The target is deoxyuridine 5'-triphosphate nucleotidohydrolase from Weeksellaceae: MKVKVINISKHALPEYKTALSAGMDLTANIDAPIELKPLERRLIPTGLSIELPAGYEAQVRPRSGMALKYGLTCLNSPGTIDADYRGEIGVILANVSNEAVTINDGERIAQLVIAKHETVEWEESNALNETERGAGGFGSTGKQ

The starting antibody Fv, numbered sequentially along each chain: VH: QVQLLESGAVLARPGTSVKISCKASGFTFKGYAMHWVKQRPGQGLEWIGGNDAYYGYTMYDPKFQGRVTITADTSTSTVFMELSSLRSEDTAVYYCAREERFYFDYWGQGTLVTVSS VL: DIQMTQSPSSLSASVGDRVTITCKASQDIKNGVSWYQQKPEKAPKSLIYYASNLADGVPSRFSGSGSGTDYTLTISSLQPEDFATYYCLQRGSNPATFGGGTKVEIK

In silico complex, binder last:
């Protein structure tokens, strides 16, 4: 699917690394390095704005390498970007480690996943259907 | 219809504070950043700062930081700017503007703040 | 901070003239420039965003071009309602900065 994007950053657009990748790396677009002390959080700009079609969201998720090596996560993971949002995509990066971490311009600080979603209309009810899981008591899978 | 309605003109004394407002309508307030722009009489436009209601984040031009506080009330779709320790050079029209895709697509009518001794 | 040097500061022109206004950024802003028109005692109005995209409802005689550090607003055939002051704005870096403005006057 095509998604319109405006890139005012110093960096190239995010890319899928392989044909089967679910996400693309987001890069920091900052004028100077940012130090994140232990337990500190910061909104990191990306210089990107996108136009998602109706029925789709974008999710900002931690990168596994940054999480494992540096203890960096996206504090609001997954950060939801609604289809009517036209502002700058930001990354709320948090340091959950015991050591300060420096974020440099152009570093890959998060991943972006484009996903289809549903919306619901609630139907209020006084009963729900039983299932084998729910009907069978403690942890059993009941038999018909 | 997108509309940005600013509060009325203010006459203030040097050393005091002023708080002005910008009420938004016709769009989902939390989806946009709102900015304040200063224009002194006969002068150009100067960015002060803004509030991104989506992230709850406020940004400032460093030369105003410490004297300006920008806040937002999402329940009333209103962005505020408070300017303290007023000086004569703070006499200006103050515009609010909505940001979409890194440009200011809609502007308020402007609020004149006059600082006189 | 990115400096936006806008030129000329003023110009005189006649209805029907082609008008060109330039902004030079102190560093590459990657098309993160927008253009605004302001008439006396009125709020600015957006004309161009992302260097070359026409804002909604703006007449096609307005166009934007440029890349890198050098950007241009062009009015292909000046109309009576186009006598105003024009500003560029960069959003490539915070703080956002405006050019000094160009006053377009009747010759």

Every structure and effect on binding here is a computer prediction, not a measurement.

What happens when heavy-chain D52N removes a negative charge from CDR-H2?

Prediction: The mutant ranks higher and becomes the incumbent, the design that further swaps build on. Aspartate and asparagine both only graze target Y85, so this contact does not explain the gain.

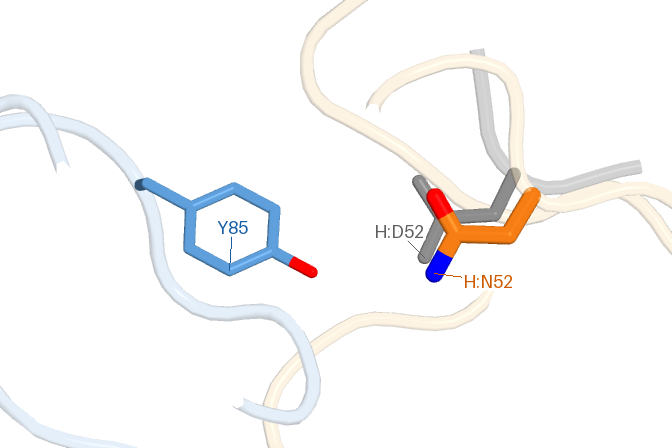
Heavy-chain D52N beside target Y85, with the old side chain gray, the new one orange and the target blue. Only one of the repeated predictions is pictured each time, with dashes for its possible hydrogen bonds; some don't hold up in repeat predictions, and the text doesn't count them.

Does adding a charge to the same loop, through heavy-chain G56D, matter?

Prediction: The ranking hardly moves, and the incumbent stays. Neither residue makes lasting contact with the target, although light-chain Y49 settles against target I6 in the mutant.

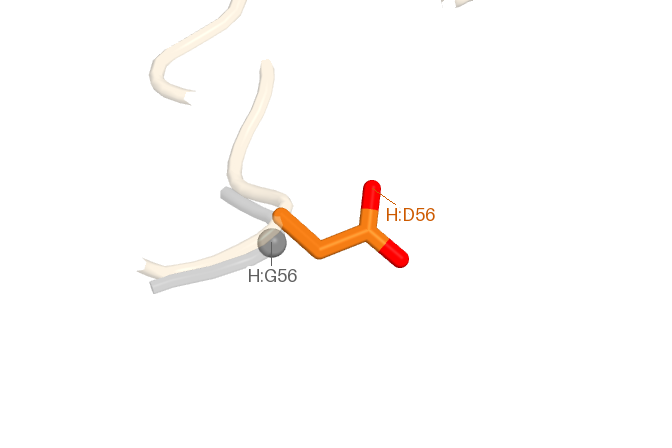
Heavy-chain G56D, with no target residue near enough to draw.

How do light-chain G32F in CDR-L1, Y49W in the framework and R91N in CDR-L3 fare together?

Prediction: They bring a large predicted loss and are dropped. In the incumbent, light-chain G32 and R91 skim target I8, and light-chain Y49 skims target I6. The mutant cannot be placed reliably on the target, and no single swap can be blamed.

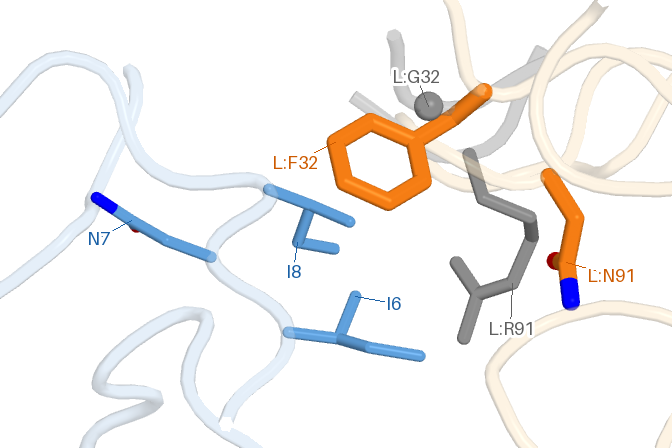
Light-chain G32F and R91N near target I6, N7 and I8.

What about heavy-chain R101L in CDR-H3, with light-chain Y50W in CDR-L2 and G92F in CDR-L3?

Prediction: This mutant ranks far lower and is set aside. The leucine keeps the arginine's contacts with target I6 and R86. The tryptophan loses the tyrosine's hydrogen bond to the target N7 backbone. The phenylalanine presses against target I8 and S9, while light-chain K30 loses hold of I8. New heavy-chain hydrogen bonds to target D84 and R86 evidently do not compensate.

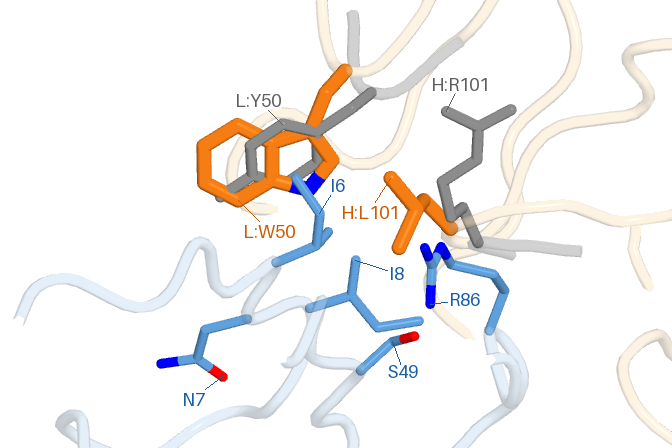
Heavy-chain R101L and light-chain Y50W with target I6, N7, I8, S49 and R86.

What does light-chain G32Y do alone?

Prediction: It comes out far behind in the prediction, so glycine stays. The glycine lies just within reach of target I8, and the mutant has no dependable placement. There is probably no room for a ring here, which also fits the earlier mutant containing G32F.

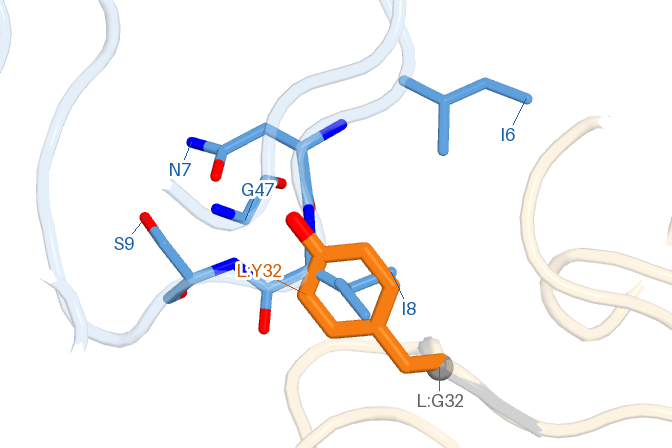
Light-chain G32Y laid onto the incumbent's pose, with target I6, N7, I8, S9 and G47.

Where do heavy-chain Y54K in CDR-H2 and E100Y and R101M in CDR-H3 leave the design?

Prediction: It ranks about level, and the incumbent holds. The lysine keeps the old tyrosine's contact with target Y85 and hydrogen bond to the T80 backbone, but gives up target I81 and D82. Both CDR-H3 swaps preserve their positions' contacts, including those with target R86.

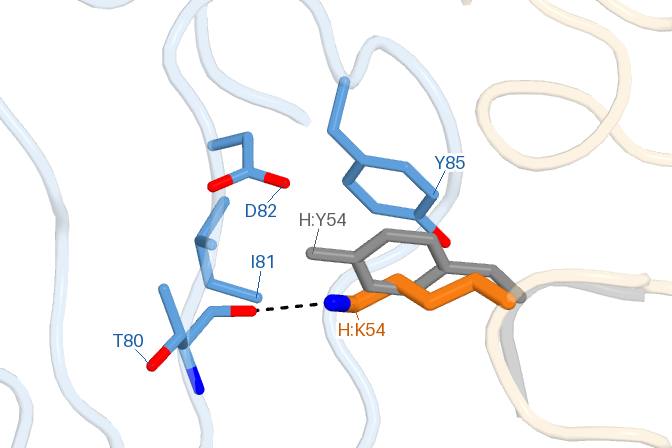
Heavy-chain Y54K with target T80, I81, D82 and Y85.

What if that side chain is small and polar, as in heavy-chain Y54S?

Prediction: The result is a predicted loss, and the swap is not kept. Serine loses the hydrogen bonds to the target T80 and D82 backbones, leaves I81 and only brushes Y85. It seems too short to cover this patch.

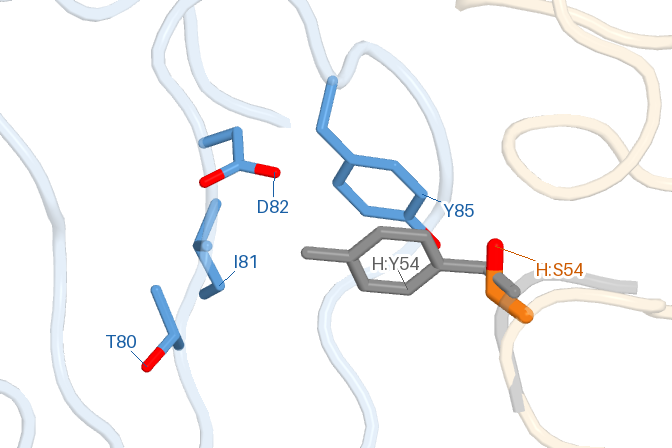
Heavy-chain Y54S with target T80, I81, D82 and Y85.

How does light-chain G92L change things?

Prediction: The mutant ranks much lower, leaving the incumbent in place. Glycine lightly touches target I8 and N29, whereas leucine yields no trustworthy model of the complex. Together with the mutant containing G92F, this suggests that CDR-L3 needs glycine's small size or flexibility here.

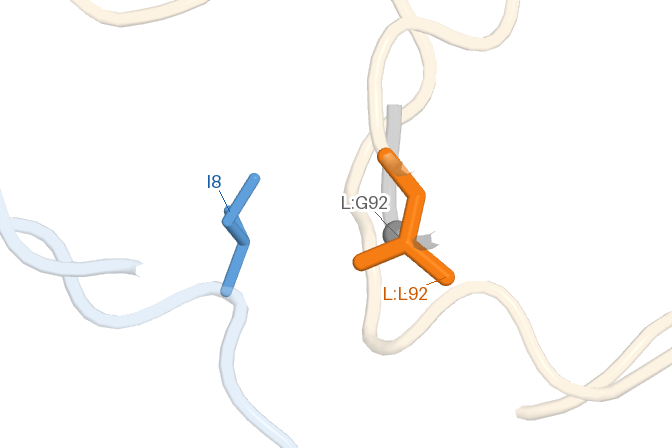
Light-chain G92L beside target I8.

What comes of combining heavy-chain Y54H and R101M with light-chain K30R in CDR-L1?

Prediction: A predicted gain makes this the new incumbent. Where the lysine met only target I8, the new arginine lies along I8, S9 and K10 and hydrogen-bonds to the I8 backbone. The histidine retains only target Y85, and the methionine keeps target I6 and R86. Arginine's reach and hydrogen-bond donors may suit the target loop, but its contribution is not isolated.

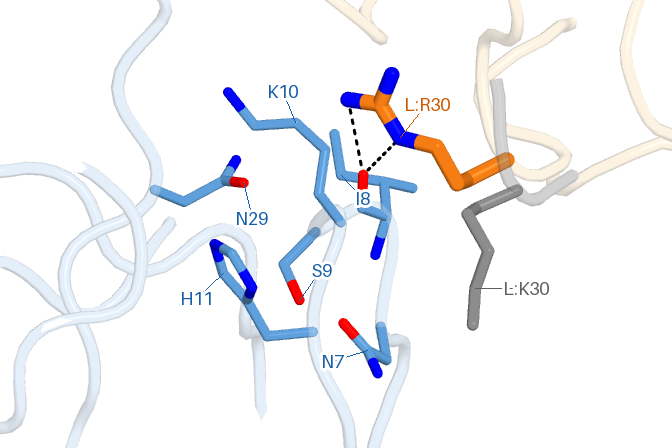
Light-chain K30R with target N7, I8, S9, K10, H11 and N29.

What follows when light-chain Y50L trades a ring for a branched side chain?

Prediction: There is no clear predicted change, so tyrosine remains. Leucine keeps target I6 but loses N7 and I8, including the hydrogen bond. Elsewhere, heavy-chain M101 loses target R86 and light-chain R30 stops resting against target I8. New hydrogen bonds from heavy-chain G31 and H54 to target G87 and T80 may offset this.

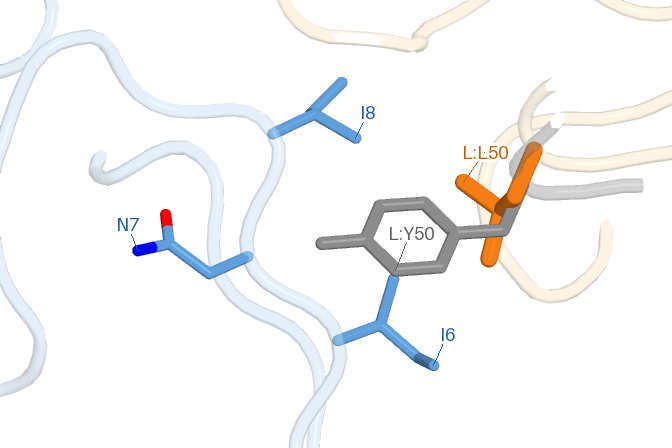
Light-chain Y50L with target I6, N7 and I8.

What does a proline do in CDR-H1, through heavy-chain A33P?

Prediction: The mutant comes out ahead in the prediction and takes over as incumbent. Alanine has no persistent contact, while proline rests against target G87. Heavy-chain M101 now reaches target V5, and heavy-chain E100 forms a salt bridge with target R86, though it also nears the like-charged target E51. Proline may fill space beside the glycine and steady its own loop.

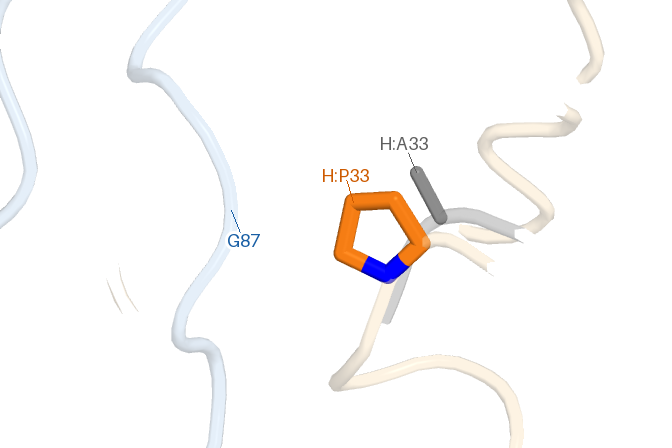
Heavy-chain A33P beside target G87.

How does the aromatic swap heavy-chain M101F compare?

Prediction: It roughly ties, and methionine stays. Phenylalanine trades contacts with target V5, S49 and I50 for E51, while keeping I6, R86 and the backbone-to-backbone hydrogen bond with R86. Heavy-chain E100 no longer sits close to target E51. Either hydrophobic shape appears to fit.

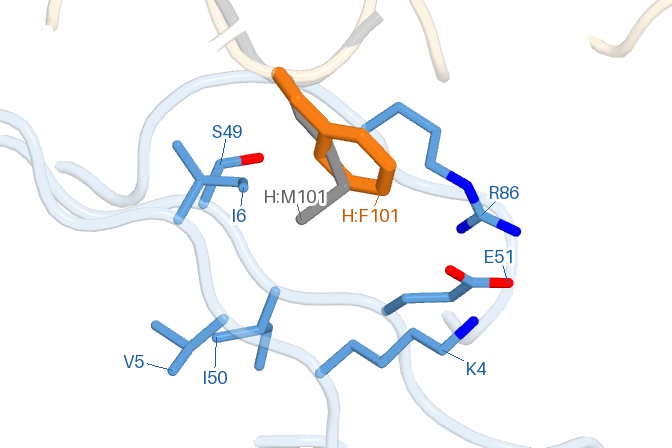
Heavy-chain M101F among target K4, V5, I6, S49, I50, E51 and R86.

What is the effect of heavy-chain Y32R in CDR-H1?

Prediction: The ranking is essentially unchanged, and the swap is not carried forward. Both side chains lean on target R86. Arginine adds a hydrogen bond to the target D84 backbone but puts positive charge near R86, and these effects may cancel.

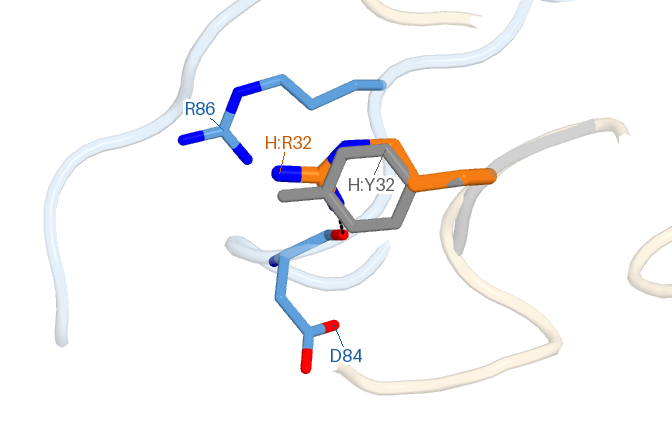
Heavy-chain Y32R with target D84 and R86.

And heavy-chain Y55K in CDR-H2?

Prediction: This swap gives a large predicted loss and is discarded. Tyrosine nestles against target L43, G90 and I92 and hydrogen-bonds to the G90 backbone. With lysine, the antibody's position is uncertain. A flexible, charged side chain is probably a poor match for this hydrophobic patch.

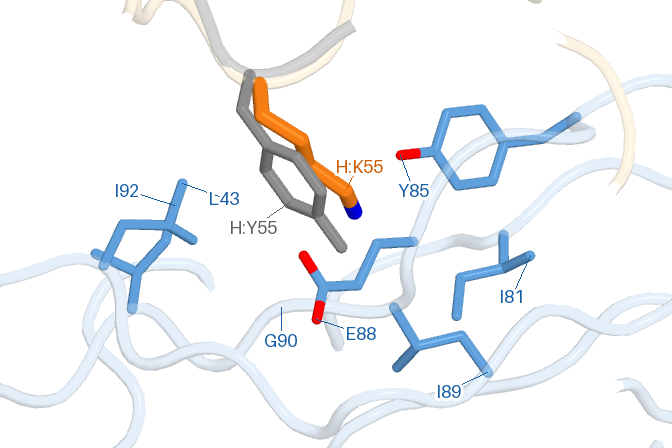
Heavy-chain Y55K laid onto the incumbent's pose, with target residues including L43, G90 and I92.

How does heavy-chain M101K fare alongside light-chain R30M and, in CDR-L3, S93N?

Prediction: The mutant ranks lower, and the incumbent stands. The lysine forms a salt bridge with target E51 but sits near the positive R86 and loses V5, S49 and I50. The new methionine still lies along target I8, S9 and K10, without arginine's hydrogen bonds to the I8 and S9 backbone. The asparagine keeps serine's hydrogen bond to target D31. Either of the first two swaps could plausibly explain the loss.

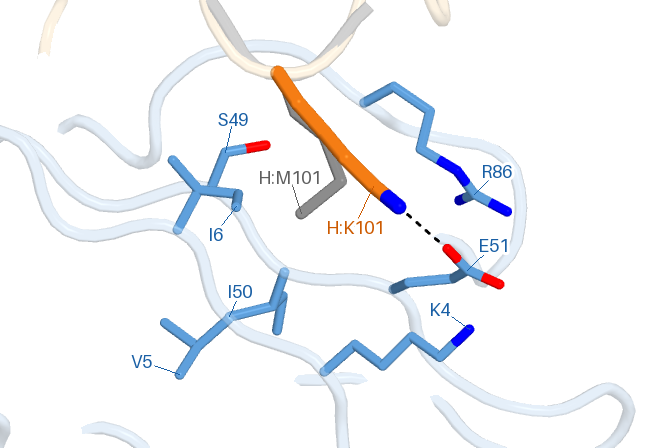
Heavy-chain M101K among target K4, V5, I6, S49, I50, E51 and R86.

The best design ranks far higher than the start, has a confidently predicted interface, and carries heavy-chain A33P, D52N, Y54H and R101M with light-chain K30R: VH: QVQLLESGAVLARPGTSVKISCKASGFTFKGYPMHWVKQRPGQGLEWIGGNNAHYGYTMYDPKFQGRVTITADTSTSTVFMELSSLRSEDTAVYYCAREEMFYFDYWGQGTLVTVSS VL: DIQMTQSPSSLSASVGDRVTITCKASQDIRNGVSWYQQKPEKAPKSLIYYASNLADGVPSRFSGSGSGTDYTLTISSLQPEDFATYYCLQRGSNPATFGGGTKVEIK

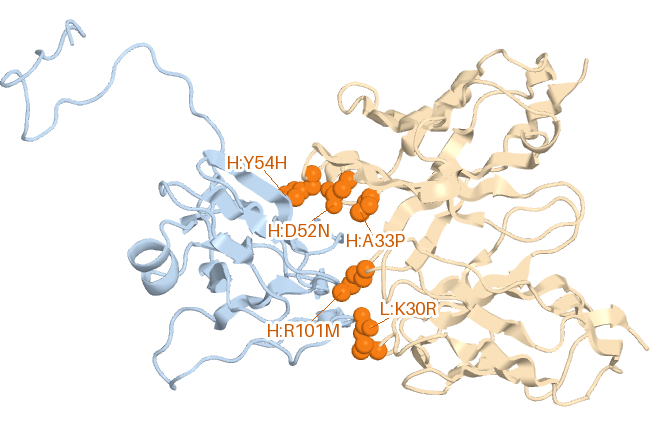
The final complex, with the target pale blue, the binder pale orange and the changed side chains as orange spheres.

The predictions favor hydrophobic contact on the target's strands. Heavy-chain Y55 covers target L43 and I92, with heavy-chain Y57 also on L43. Heavy-chain F102, never swapped, spans target I6, I8, G47 to S49 and E88, and methionine or phenylalanine suits neighboring heavy-chain position 101.

Along target Y85 to G87, they favor proline at heavy-chain 33, a side chain at heavy-chain 54 large enough to lie against Y85, and asparagine at heavy-chain 52, which hydrogen-bonds to Y85 in the final model. Arginine at light-chain 30 appears to suit the backbone of target I8 and S9, though that evidence comes only from combined swaps. They disfavor lysine at heavy-chain 55, serine at heavy-chain 54, and bulky replacements for light-chain G32 and G92 beside target I8.